Editing a minibinder against the HPr family phosphocarrier protein of Pectinatus

The target is an HPr family phosphocarrier protein from Pectinatus.

Target sequence: MITRRMTIENPLGLHAAYAARLAAFARKSGSSIFLRKKGKKLARAADMVAVLGMLVRAGDELEILVDGLDEIEDMQKFMELIISLDR

Starting minibinder sequence: SLEEKEKLAKEHMKIAERIIGDRSKTIKKLMKFVMKDMVAGQRLSEEQFEIVREYIREQAGGRLSDEEIDQLINLLKDLQERLSKIP

Predicted structure:
Amino acid sequence: MITRRMTIENPLGLHAAYAARLAAFARKSGSSIFLRKKGKKLARAADMVAVLGMLVRAGDELEILVDGLDEIEDMQKFMELIISLDR
Amino acid sequence: SLEEKEKLAKEHMKIAERIIGDRSKTIKKLMKFVMKDMVAGQRLSEEQFEIVREYIREQAGGRLSDEEIDQLINLLKDLQERLSKIP
């Protein structure tokens, strides 16, 4: 299991269209992907309502946890997806 | 105006709540999140609507018919279309 952190810069934060794309990636991934906002419980990235319920806003730090045989590659691809959506 | 958009979303949410009844708080939360983001200017693609449909189907666990799920998705699509016509 590997962990990375990044700051969300999208002015609307982690909104529904954003969460939908992340959930689709997580569902197809061979790795388990989790998200966490500081001091909160883990949310499965594939669970849109859990992710939306985190209420991630612009400027919030997002912790990403990936666990699987291909976790390094999956983390890289997931972070690239986030960066592309966060604009 | 934002007030017009919020009123329209509130009307659509009332219909969604009638369709869902007491069968899923999670699906009601999802509908609220999606509608709020649409008011804020987010638009979902057909692919993203299908992701939302599959999420609703999973959360329903057979408690909502395919027809009821279709009604919820069509409600979101209708809201998105009508919001696009408000300056």

Nothing here was measured at the bench: all structures and all effects on binding are computed predictions.

The first mutant places Y55E in the starting design, our initial parent, and the edit shifts predicted binding unfavorably. Tyr55, on the binder's third helix, lies against the target's Asp47, Met48 and Val49, with hydrogen bonds to Asp47 and the backbone of Val49. The mutant cannot be placed reliably on the target, so its contacts are unknown. Glutamate is probably a poor fit because it gives up the aromatic ring and brings a negative charge toward Asp47. We keep Tyr55.

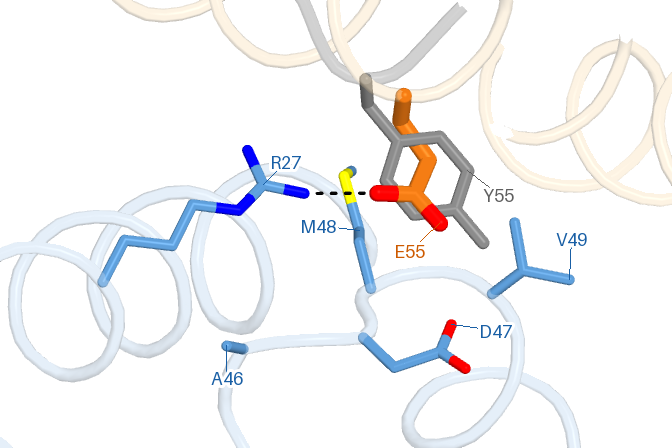
The Y55E site, with the old side chain in gray, the new one in orange, and target residues Arg27, Ala46, Asp47, Met48 and Val49 in blue. Each close-up shows one of several predicted models, with close polar atoms joined by dashes; a bond that most other predictions lack is treated as absent in the text.

The E58R mutant is predicted to be no different from the parent in binding. Glu58, on the binder's third helix, forms a salt bridge with the target's Arg27, whereas arginine puts two positive charges close together. Elsewhere, the binder's Val34 gains a contact with the target's Ala16. The tolerance of a charge reversal suggests that this salt bridge contributes little, as is common for ion pairs exposed to water. The edit is not carried forward.

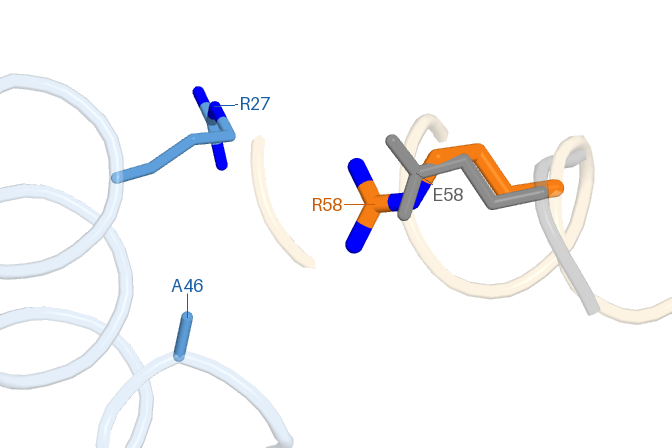
E58R beside the target's Arg27 and Ala46.

The Q48E mutant, set against the parent, is predicted to be a much stronger binder. Gln48, on the binder's third helix, touches the target's Ala17 and hydrogen-bonds to its backbone. Glutamate loses that bond but stays against Ala17, and it also lies along the target's Arg21 and forms a salt bridge with it. The binder's Ser45 gains a hydrogen bond to Arg21, and its Val34 comes into contact with the target's Ala16. Glutamine and glutamate are nearly the same shape, so the likely source of the gain is a negative charge well placed to meet the arginine. This mutant becomes the parent.

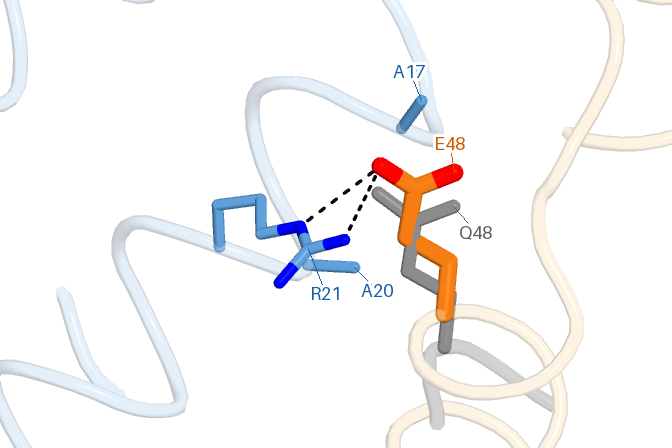
Q48E with the target's Ala17, Ala20 and Arg21.

V34E, when placed in the new parent, shifts predicted binding sharply for the worse. Val34, on the binder's second helix, makes a nonpolar contact with the target's Ala16. The glutamate mutant yields no trustworthy arrangement of the complex to inspect. A plausible reason for the loss is that a carboxylate here must shed water with only an alanine methyl group to meet it. Val34 stays.

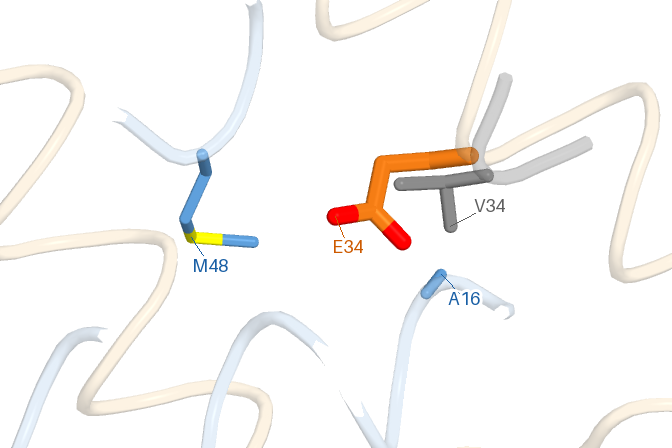
V34E near the target's Ala16 and Met48.

The I51N mutant is modelled as a weaker binder than the parent. Ile51, on the binder's third helix, spans Ala20 and Ala24, which sit a turn apart on a target helix. Asparagine retains only the contact with Ala20. Alanines offer a low, nonpolar surface, which a branched hydrocarbon presumably covers better than a polar amide does. We keep the isoleucine.

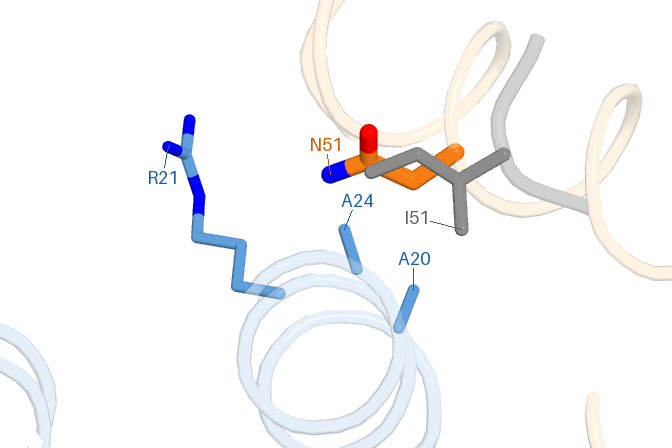
I51N facing the target's Ala20, Arg21 and Ala24.

The A40K mutant, compared with the parent, is an equivalent binder in the prediction. Ala40, on the binder's second helix, only grazes the target's Leu12, and lysine does no more. A contact between the binder's Leu44 and the target's Ala17 disappears at no evident cost. The added charge seems to find no partner, and the parent is unchanged.

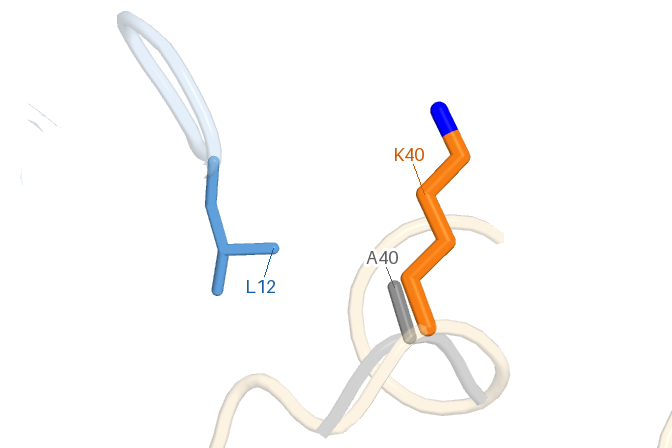
A40K and the target's Leu12.

E54L, introduced into the parent, leaves predicted binding where it was. Glu54, on the binder's third helix, is at the very edge of contact with the target's Arg27, and so is leucine. The position appears too peripheral for either the lost charge or the added nonpolar surface to count. Glu54 is retained.

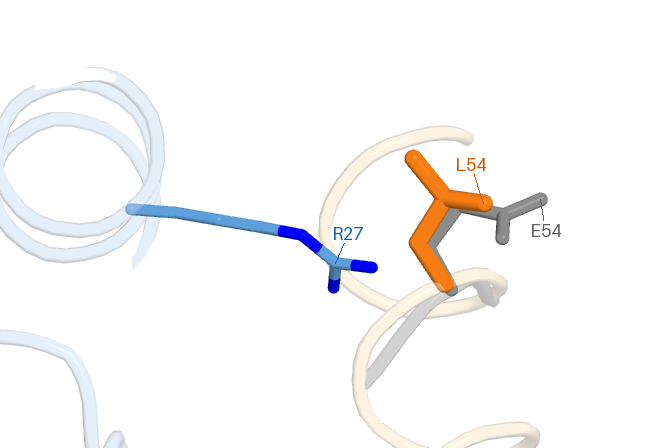
E54L and the target's Arg27.

The E48M mutant is predicted to be a far weaker binder than the parent. Methionine still rests against the target's Ala17 and Arg21, but the salt bridge to Arg21 is gone, as is the hydrogen bond from the binder's Ser45 to the same arginine. Touching the same residues is apparently not enough, which supports the idea that charge is what makes the binder's Glu48 valuable. We keep the glutamate.

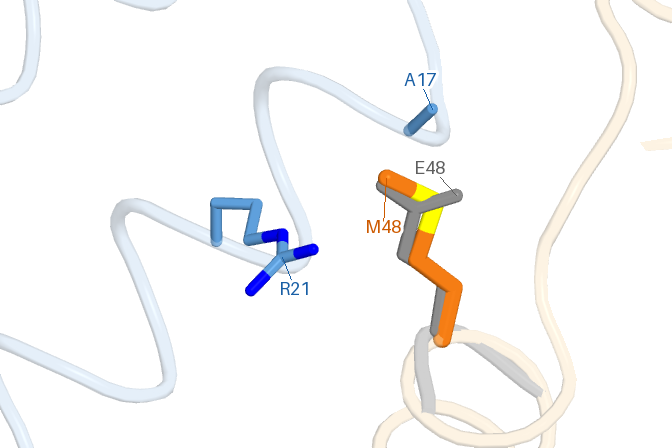
E48M alongside the target's Ala17 and Arg21.

The F33E mutant, set against the parent, is computed to bind much more weakly. Phe33, on the binder's second helix, lays its ring over the target's Leu52 and Gly53. Glutamate merely brushes Leu52. Because glycine has no side chain, it leaves a shallow surface that a flat ring can cover, and a flexible, charged group is probably ill suited to that job. The edit is dropped.

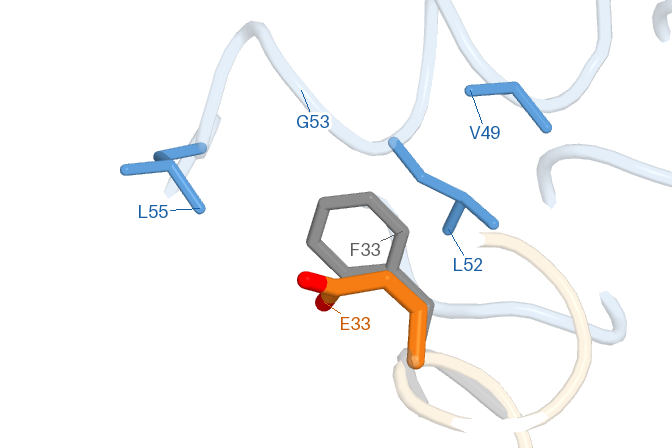
F33E among the target's Val49, Leu52, Gly53 and Leu55.

E47Q, when placed in the parent, leaves modelled binding essentially unchanged. Glu47, on the binder's third helix, leans against the target's Arg21 and forms a salt bridge with it. Glutamine keeps the contact and makes a hydrogen bond instead. With the binder's Glu48 already paired to this arginine, a neutral polar partner seems to suffice, so two salt bridges to one residue need not be equally important. The parent keeps Glu47.

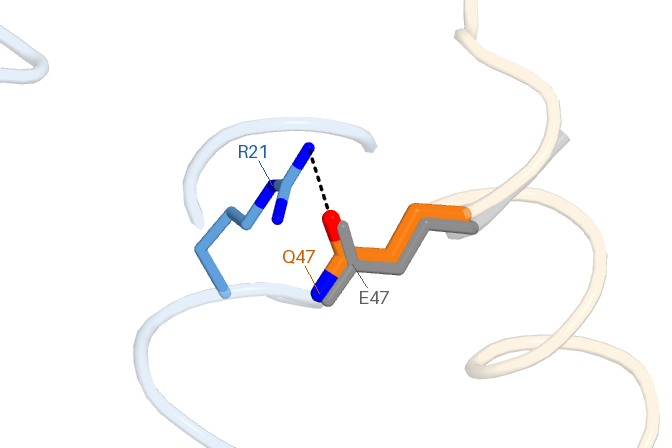
E47Q next to the target's Arg21.

The E48D mutant is expected to be a weaker binder than the parent. Aspartate preserves the salt bridge with the target's Arg21, but it is one methylene shorter and loses the close fit that glutamate has against Ala17 and Arg21. The setback is smaller than with methionine. Together these mutants suggest that binder position 48 needs both charge and reach, with charge mattering more. Glu48 stays.

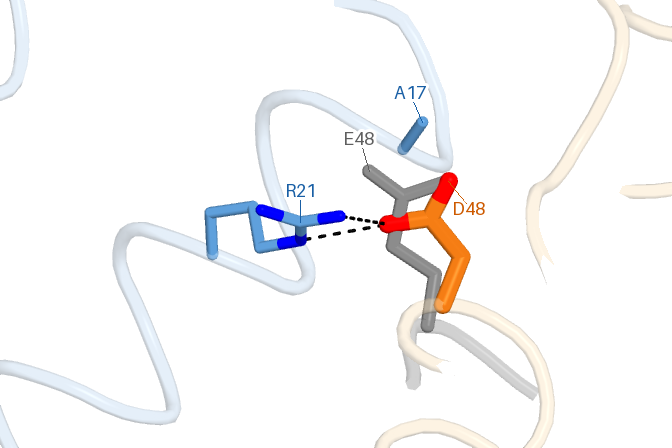
E48D with the target's Ala17 and Arg21.

The F33Y mutant is predicted to bind about as well as the parent. Tyrosine covers the target's Leu52 and Gly53 just as phenylalanine does. The shared ring seems to do the work, while the added hydroxyl brings no clear benefit or penalty. We continue with Phe33.

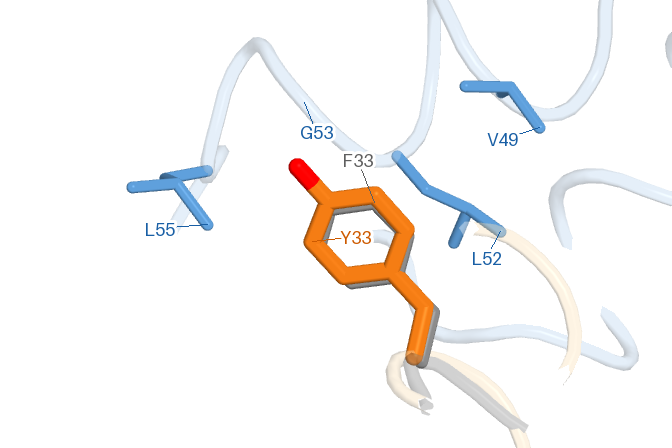
F33Y opposite the target's Val49, Leu52, Gly53 and Leu55.

F33N, placed in the parent, causes a large unfavorable shift in predicted binding. Asparagine still meets the target's Leu52 but no longer covers Gly53. Since asparagine is neutral, charge alone is unlikely to explain the earlier loss with glutamate. The reading that fits all three substitutions is that this patch favors a broad, largely nonpolar side chain such as an aromatic ring. Phe33 is kept.

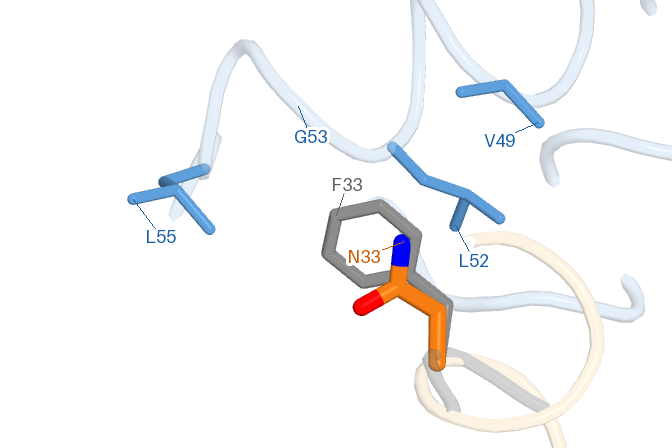
F33N with the target's Val49, Leu52, Gly53 and Leu55.

The Q42D mutant is a stronger binder than the parent in the prediction. Gln42, in the loop between the binder's second and third helices, contacts the target's His15 and Ala17 and hydrogen-bonds to His15. Aspartate keeps both the contact and the bond with His15, and it trades the packing against Ala17 for hydrogen bonds to the backbone of Ala16 and Ala17. Those residues begin a target helix, where backbone NH groups are typically free to meet a carboxylate. Either the new bonds or the better fit of a shorter side chain could be responsible, and this mutant alone cannot tell them apart. It becomes the parent, carrying Q42D and Q48E.

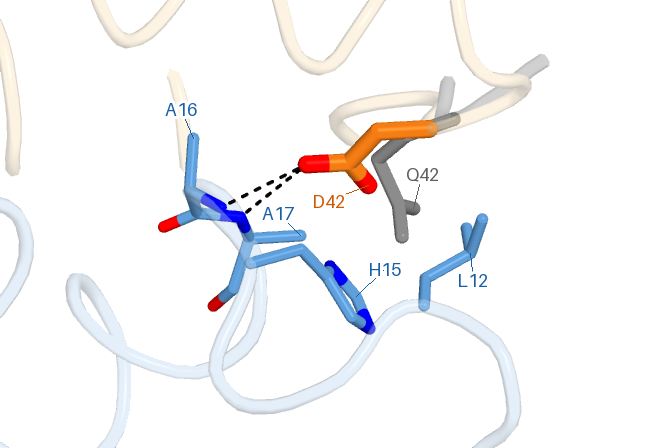
Q42D beside the target's Leu12, His15, Ala16 and Ala17.

The V34I mutant, set against this parent, is modelled as an equivalent binder. Isoleucine touches the target's Ala16 as valine does, while the binder's Ile51 loses a contact with the target's Arg21. Position 34 thus seems to accept a slightly larger hydrocarbon, in contrast to the charged glutamate. Val34 remains.

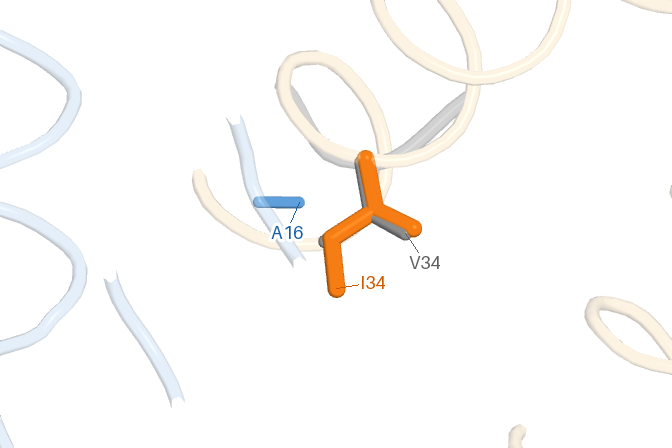
V34I and the target's Ala16.

K29M, when placed in the parent, leaves computed binding where it was. Lys29, on the binder's second helix, lies against the target's Val49, whereas methionine makes only a glancing contact. A more hydrophobic residue presumably offers little unless it settles onto the target. The edit is not adopted.

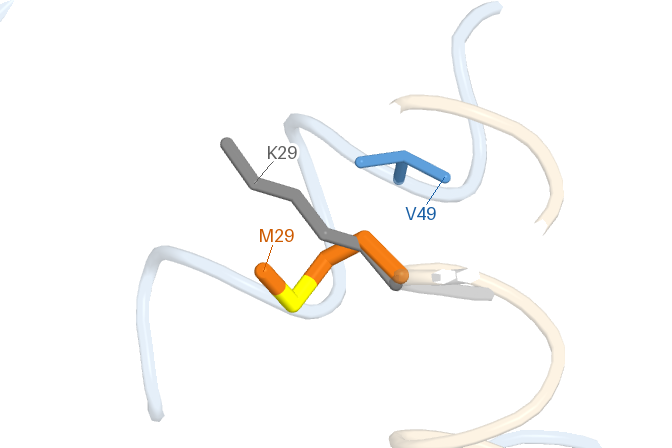
K29M near the target's Val49.

The D42A mutant is predicted to be no different from the parent in binding. Alanine still touches the target's His15, but it loses the hydrogen bonds to His15 and to the backbone of Ala16 and Ala17. Those bonds therefore do not readily explain the gain from Q42D. A better inference is that this binder loop prefers something shorter than glutamine, although the contacts do not show why. We keep Asp42.

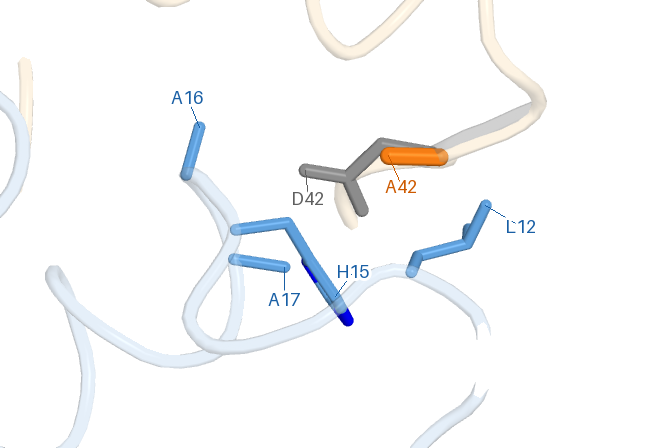
D42A with the target's Leu12, His15, Ala16 and Ala17.

The A40M mutant, compared with the parent, is an equivalent binder as modelled. Like alanine and lysine before it, methionine only skims the target's Leu12. Neither a long charged side chain nor a long nonpolar one gains a hold from binder position 40, which probably lies at the rim of the interface. Ala40 stays.

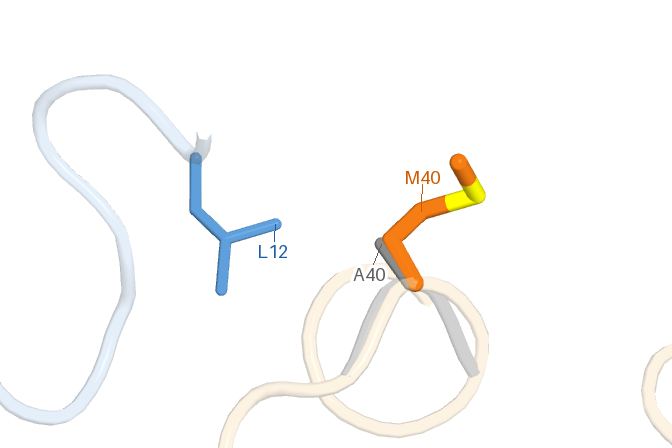
A40M beside the target's Leu12.

The best design overall carries Q42D and Q48E. It is predicted to bind much more strongly than the starting design, and its interface is modelled with confidence.

Final minibinder sequence: SLEEKEKLAKEHMKIAERIIGDRSKTIKKLMKFVMKDMVAGDRLSEEEFEIVREYIREQAGGRLSDEEIDQLINLLKDLQERLSKIP

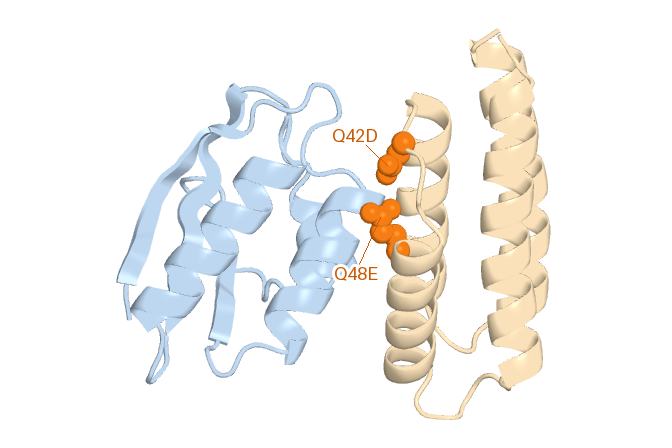
The whole final complex, with the target in pale blue, the binder in pale orange, and the side chains that differ from the start as orange spheres.

Against this target, the predictions favor a binder that pairs one well-placed negative charge with good coverage of the nonpolar surface. The charge belongs at binder position 48, where glutamate both pairs with the target's Arg21 and lies against Ala17. The coverage comes from an aromatic ring at binder position 33 over the target's Leu52 and Gly53, valine or isoleucine at 34 against Ala16, isoleucine at 51 across Ala20 and Ala24, and tyrosine at 55 beside Asp47, Met48 and Val49. At binder position 42, near the target's His15, they favor a short side chain, with aspartate and alanine serving about equally.

The predictions disfavor glutamate at binder positions 33, 34 and 55, asparagine at 33 and 51, and a loss of either charge or length at 48. They are indifferent to the edits tried at binder positions 29, 40, 47, 54 and 58, even where a salt bridge is lost, so a contact seen in a model is best tested by substitution before it is counted as important.